How does a small protein hold on to a surface that mixes greasy side chains with exposed backbone? It has to cover the first while supplying hydrogen-bond partners for the second. That is the problem posed by our target, an ApeI dehydratase-like domain-containing protein from Desulfobacterales.

Here is the target sequence: MQEINKSMYDLSESPEGNITARFIFPPDFSGFKGHFPGRPVLPGVCKIQAVIAMIEKWHKKNVCLMEISMAKFFAPVCDNQEIIISSGKLDKVSDGTKIRASVTSGGKKIAELQLKLSVR

And here is the starting design, a 69-residue minibinder: SISAAAREVAARVFEQEKANMIRFGRRGAKNFRVILREITKPDGSRSVIVIYDFELNGRPARIEIEAPI

Structure prediction before any mutation:
Amino acid sequence: MQEINKSMYDLSESPEGNITARFIFPPDFSGFKGHFPGRPVLPGVCKIQAVIAMIEKWHKKNVCLMEISMAKFFAPVCDNQEIIISSGKLDKVSDGTKIRASVTSGGKKIAELQLKLSVR
Amino acid sequence: SISAAAREVAARVFEQEKANMIRFGRRGAKNFRVILREITKPDGSRSVIVIYDFELNGRPARIEIEAPI
Repeated sequence: MQEINKSMYDLSESPEGNITARFIFPPDFSGFKGHFPGRPVLPGVCKIQAVIAMIEKWHKKNVCLMEISMAKFFAPVCDNQEIIISSGKLDKVSDGTKIRASVTSGGKKIAELQLKLSVR
Repeated sequence: SISAAAREVAARVFEQEKANMIRFGRRGAKNFRVILREITKPDGSRSVIVIYDFELNGRPARIEIEAPI
């Protein structure tokens, strides 16, 4: 998803060996269309897609979402709000890697994800 | 039981997430079962937990969203 890639920056590896990146979604991001009354709220599916986009960019491989074993969304994300996404890496040459990911903002928990991804 | 306000919020959350699944190419999502939980936080504010169990391309998927009422 090229629009999501434009919102990603500071892609790096954490001291623990996880992949991390920062994201800021501008007010005209297509995912805000049809928002909650009162303000733009980033959809949960967009956070899942952001994790996938980060992993694809890190590994330089196309990735398929096989399963959503768990996705918990604790707090909304507004336009222009910076979030940090952290995830595990894909296994080498393996199909069907289980990935744990977290989304935080200002030190607060936004989402916890458990996904199954495959290289396509 | 779930309040009318919580059901209204939950319906909007579900419709928005479903529309965005289609927009982002998740057309294989089907067979949704929706479970609602209403909570009151210590500060007196209320939220609804919207839980979707569904199939994504024949495989299980679960999403939980906390939304303010």

Nothing here rests on measurement: every structure and every outcome is computed.

The binder lays its first helix across the target's loops around H35 and P43 and the helix bearing V45. Its third strand pairs with the target's backbone from I68 to F73. We compare each variant with the parent, meaning the best design so far, and mutations are always in the binder.

## Variant 1: R23W

We begin on the helix, where R23 hydrogen-bonds to the backbone of target S30. Versus the parent, R23W is predicted to bind worse. The tryptophan rests against target V45 and Q49, but the binder shifts, and its E17 loses contact with target P43 and G44. The new packing apparently does not repay the lost polar bonds.

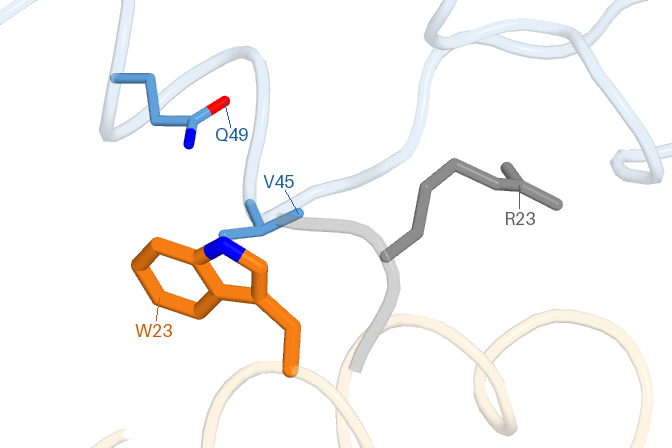
R23W beside target V45 and Q49, with the old binder laid onto the new pose; in the close-ups, the old side chain is gray, the new one orange and the target blue. In every panel, a dashed line is a polar contact in that particular model; some don't hold up in repeat predictions, and the text doesn't count them.

## Variant 2: F24L

Next door, F24 lies against target M1, G31 and C46. When F24L is introduced, the modelled complex is weaker. Leucine reaches only target V45, the binder shifts again, and its hydrogen bonds to target S30 and G44 disappear. This pocket probably needs the breadth of a ring.

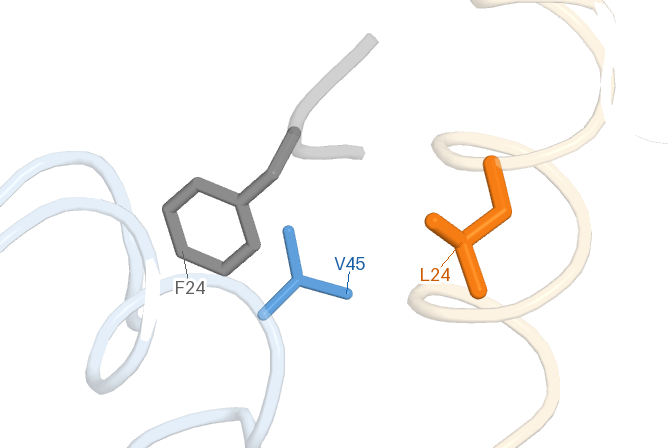
F24L with target V45, the old binder overlaid on the new pose.

## Variant 3: R12L, E17D, E64Q

R12 has no lasting target contact. E17 touches target P43 and hydrogen-bonds to the backbone of G44 and V45, while E64 pairs with target A71 and F73 and leans on K72. The variant is expected to be much less able to bind, and no reliable complex emerges. Aspartate may be too short to replace E17, but we cannot separate the three mutations.

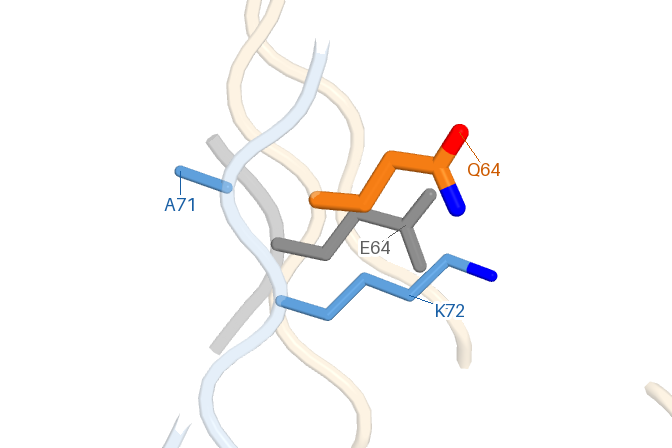
E64Q with target A71 and K72.

## Variant 4: Q16N, E17M, R62F

Q16 sits against target G34, H35 and F36, E17 binds the backbone of G44 and V45, and R62 pairs with target I68 and A71. The predicted verdict is a severely impaired binder, with no dependable placement. Methionine cannot reproduce glutamate's hydrogen bonds, though either other mutation could also be responsible.

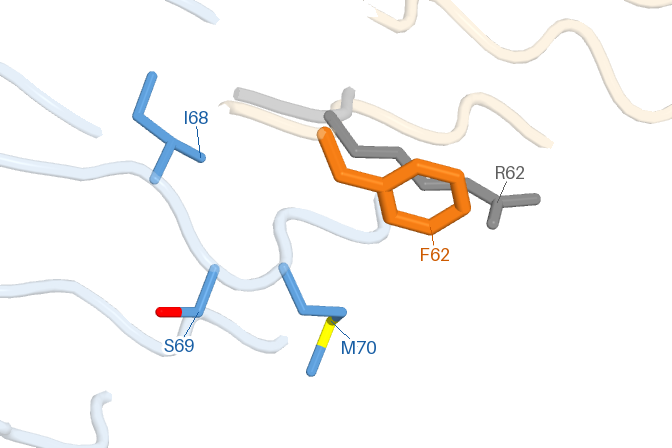
R62F with target I68, S69 and M70.

## Variant 5: Q16K

Now Q16 changes alone, at its seat on target G34, H35 and F36. Versus the parent, Q16K is computed to bind far worse. Lysine keeps only F36, and the binder's bonds to target G44 and S30 are lost. The loop seems to suit glutamine's reach and its neutral amide, which both donates and accepts hydrogen bonds.

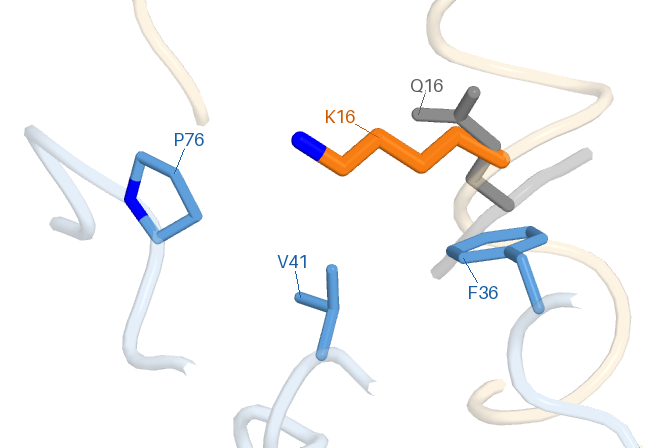
Q16K with target F36, V41 and P76, the old binder overlaid on the new pose.

## Variant 6: A61I

On the third strand, A61 touches target I68. With A61I, the complex is predicted to be much weaker, and its geometry is uncertain. A branched side chain plausibly crowds a spot where the two backbones must approach closely.

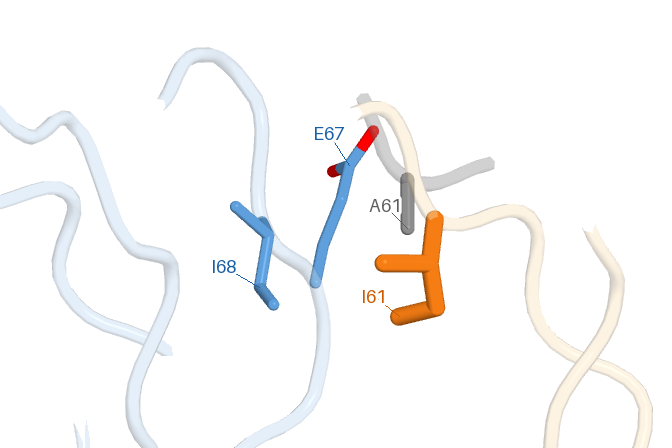
A61I with target E67 and I68.

## Variant 7: E64P

E64 makes backbone hydrogen bonds with target A71 and F73 and contacts K72. E64P is expected to leave the binder far less able to bind, and no convincing complex forms. Proline has no backbone NH to donate, so it probably breaks the strand pairing.

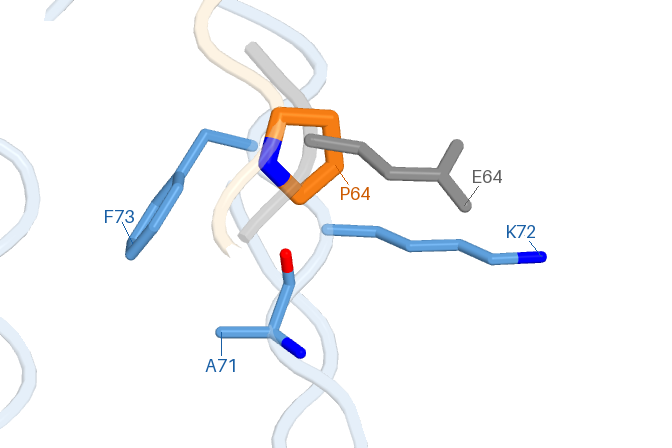
E64P with target A71, K72 and F73, the variant overlaid on the parent's pose.

## Variant 8: L56A

L56, on the second strand, covers target L65 and I68. For L56A, the computed verdict is a badly impaired binder with no settled position. Alanine likely leaves a gap where leucine fits this hydrophobic patch.

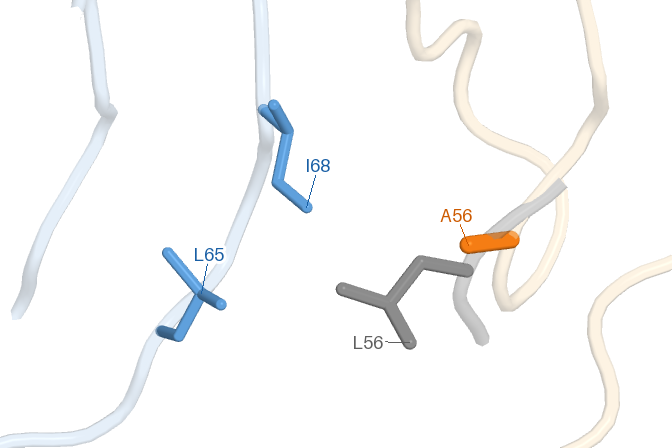
L56A with target L65 and I68.

## Variant 9: E66A

E66 pairs with the backbone of target F73 and lies against F74. Relative to the parent, E66A is predicted to bind far worse, with no trustworthy complex. Alanine can still make backbone bonds, so the cause may be lost packing on F74 or a less stable strand.

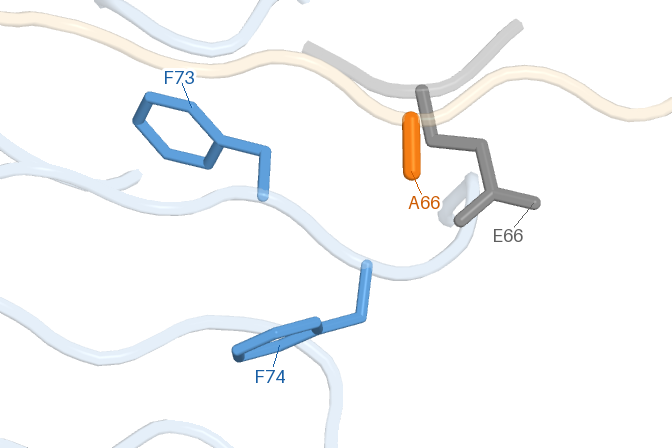
E66A with target F73 and F74.

## Variant 10: N20M

Back on the helix, N20 touches only target P43. When N20M is introduced, the modelled complex is much tighter. Methionine spreads across target G31, P43, V45 and C46, and binder Q16 gains a hydrogen bond to the backbone of target V41. A flexible, nonpolar chain seems to fill a hollow that asparagine leaves open. This variant becomes the parent.

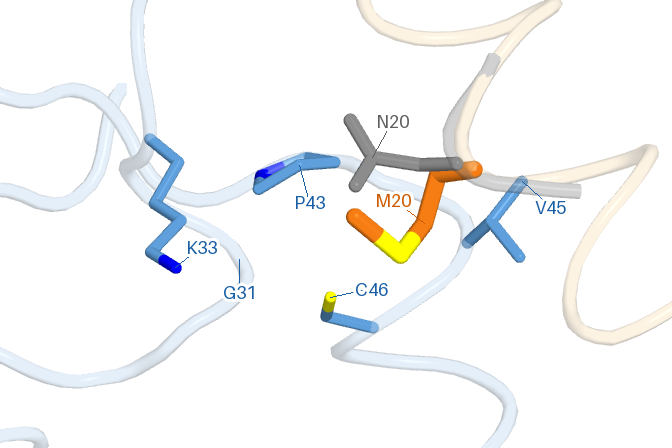
N20M with target G31, K33, P43, V45 and C46.

## Variant 11: V50Q

V50, on the second strand, makes no regular contact with the target. V50Q is expected to leave the binder much less able to bind. Glutamine makes no such contact either, and the small rearrangements elsewhere hardly explain the result. Perhaps valine supports the binder's own fold.

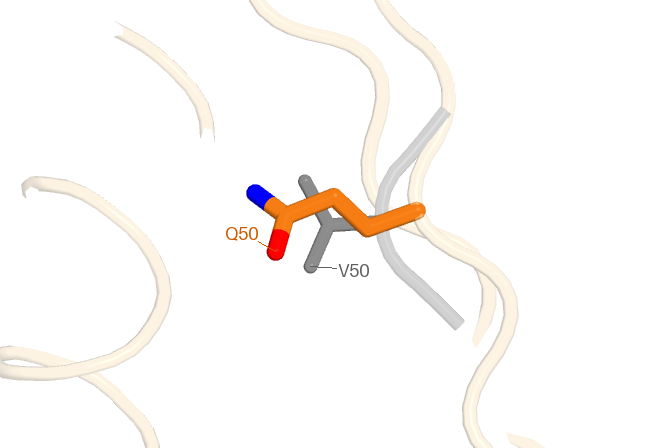
V50Q, with no target residue near enough to draw.

## Variant 12: R12E, R59N, I63L

In this parent, R12 rests on target F36, R59 forms a salt bridge with target E67, and I63 touches target I68 and F73. The predicted verdict is an impaired binder. E12 only grazes F36, N59 meets E67 without the salt bridge, and L63 loses F73. Any of these losses could contribute.

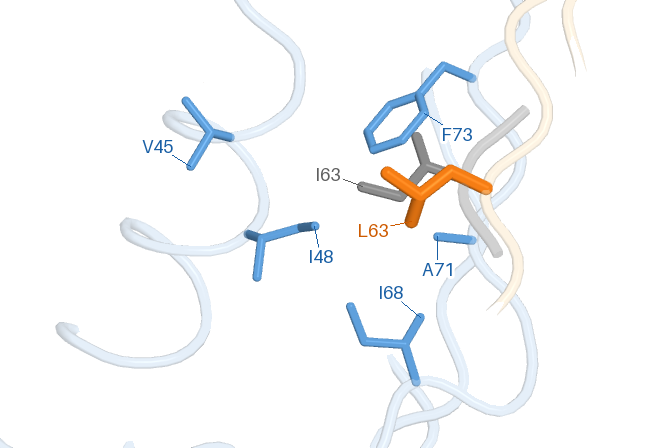
I63L with target V45, I48, I68, A71 and F73.

## Variant 13: Q16L, N57D, E64R

Q16 now touches target H35 and P43 and bonds to the backbone of V41. N57 bonds to the backbone of target L65, and E64 sits in the strand pairing beside target K72. Against the parent, this variant is computed to bind far worse and finds no reliable placement. Leucine and aspartate lack side-chain hydrogen-bond donors, and arginine may repel K72, but their shares are unknown.

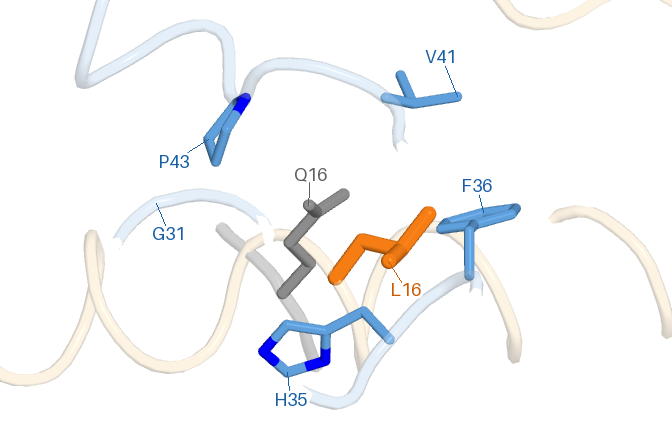
Q16L with target G31, H35, F36, V41 and P43, the variant overlaid on the parent's pose.

## Variant 14: F24M, L56Y, N57D

F24 contacts target I4, V45, C46 and Q49, L56 covers target L65 and I68, and N57 bonds to L65. With all three mutations, the predicted complex is much weaker. M24 retains only V45 and Q49, Y56 trades I68 for target M66, and D57 lets go. Poorer packing and the missing hydrogen bond may both matter.

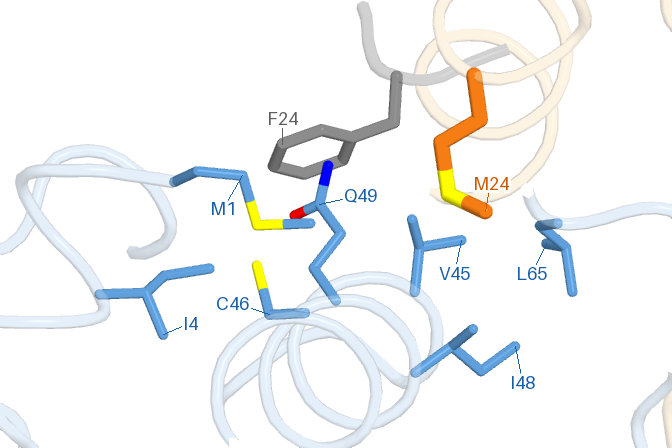
F24M with target M1, I4, V45, C46, I48, Q49 and L65.

## Variant 15: Y52F

Y52, on the second strand, has no persistent target contact. Y52F is expected to leave the binder better able to bind. Phenylalanine also stays clear of the target, although binder R23 gains a salt bridge to target E3. The effect is presumably indirect, perhaps through packing within the binder. We carry Y52F forward.

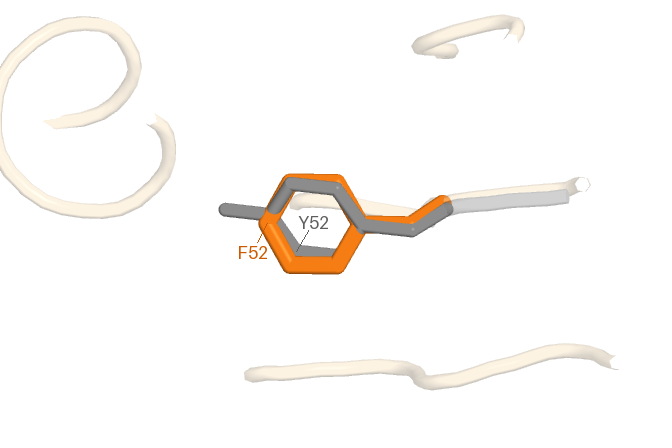
Y52F, with no target residue within drawing range.

## Variant 16: A4P

A4 lies near the start of the helix, away from the target. For A4P, the computed verdict is a roughly equivalent binder. Proline adds no contact and is probably tolerated because a helix's first turn does not need its backbone NH groups for helical bonds. The parent stays.

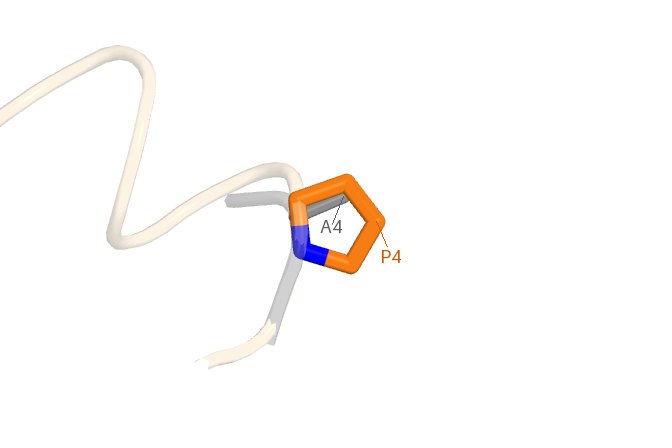
A4P, with no target residue close enough to show.

## Variant 17: A19R, R26Y, S47H

Neither A19 on the helix nor S47 on the second strand holds the target. R26, in a loop, bonds to target Q49 and touches L65. Versus the parent, this variant is predicted to bind better. Y26 keeps both contacts and adds target V45, R19 brushes target K33 and G34, and H47 stays clear. Tyrosine's ring and hydroxyl plausibly suit this mixed surface, but no mutation can take sole credit. All three enter the parent.

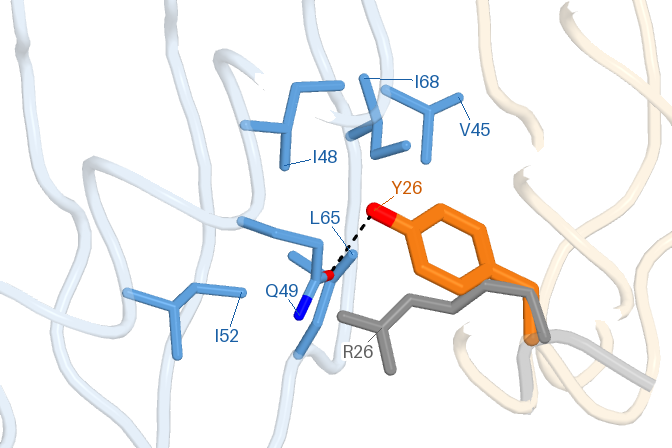
R26Y with target V45, I48, Q49, I52, L65 and I68.

## Variant 18: Q16H, E17V, L56Y

Q16 now bonds to target H35 and the backbone of G31, E17 to the backbone of G44 and V45, and L56 covers target L65 and I68. When these mutations are introduced, the modelled complex is far weaker. H16 touches H35 and F36 without those bonds, V17 disengages, and Y56 spreads over L65 through I68. The broader contact apparently cannot offset the polar losses, though the individual effects remain unresolved.

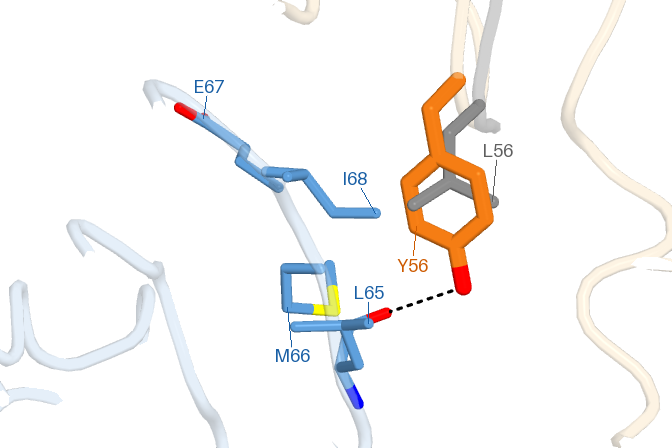
L56Y with target L65, M66, E67 and I68.

## What the target asks for

The best design is variant 17, carrying A19R, N20M, R26Y, S47H and Y52F. It is predicted to bind far better than the starting design, and its interface is modelled with confidence.

Its sequence is: SISAAAREVAARVFEQEKRMMIRFGYRGAKNFRVILREITKPDGSRHVIVIFDFELNGRPARIEIEAPI

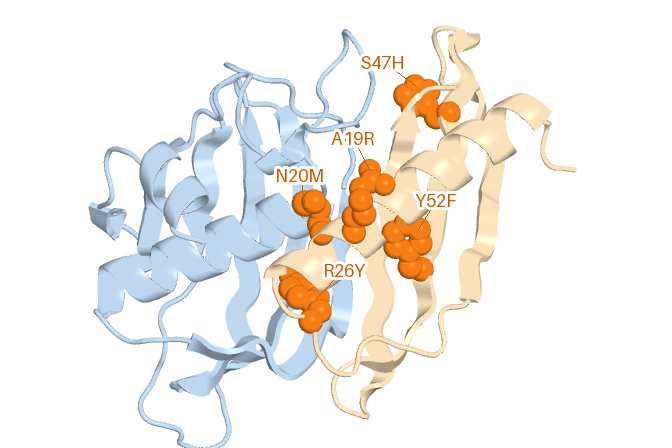
The final complex, with the target pale blue, the binder pale orange and the side chains that differ from the start as orange spheres.

On the binder's helix, the predictions favor a flexible hydrophobic side chain at position 20, filling the hollow by target P43, V45 and C46, with phenylalanine at 24. Around these they favor hydrogen bonding: Q16 to the target's H35 loop, E17 to its G44 and V45 backbone, and R23 to its S30. The evidence for E17 comes only from combined mutations, as does that for tyrosine at 26.

Across the sheet, they favor leucine at 56 against target L65 and I68, a small residue at 61, and unbroken backbone pairing through binder positions 62, 64 and 66. Binder N57, R59 and I63 add a hydrogen bond, a salt bridge and packing, though none is tested alone.

The predictions argue against lysine at 16, tryptophan at 23, proline in the pairing strand, and trimming F24, L56 or E66. Positions off the interface matter too: valine at 50 and phenylalanine at 52 are favored, although neither holds the target directly.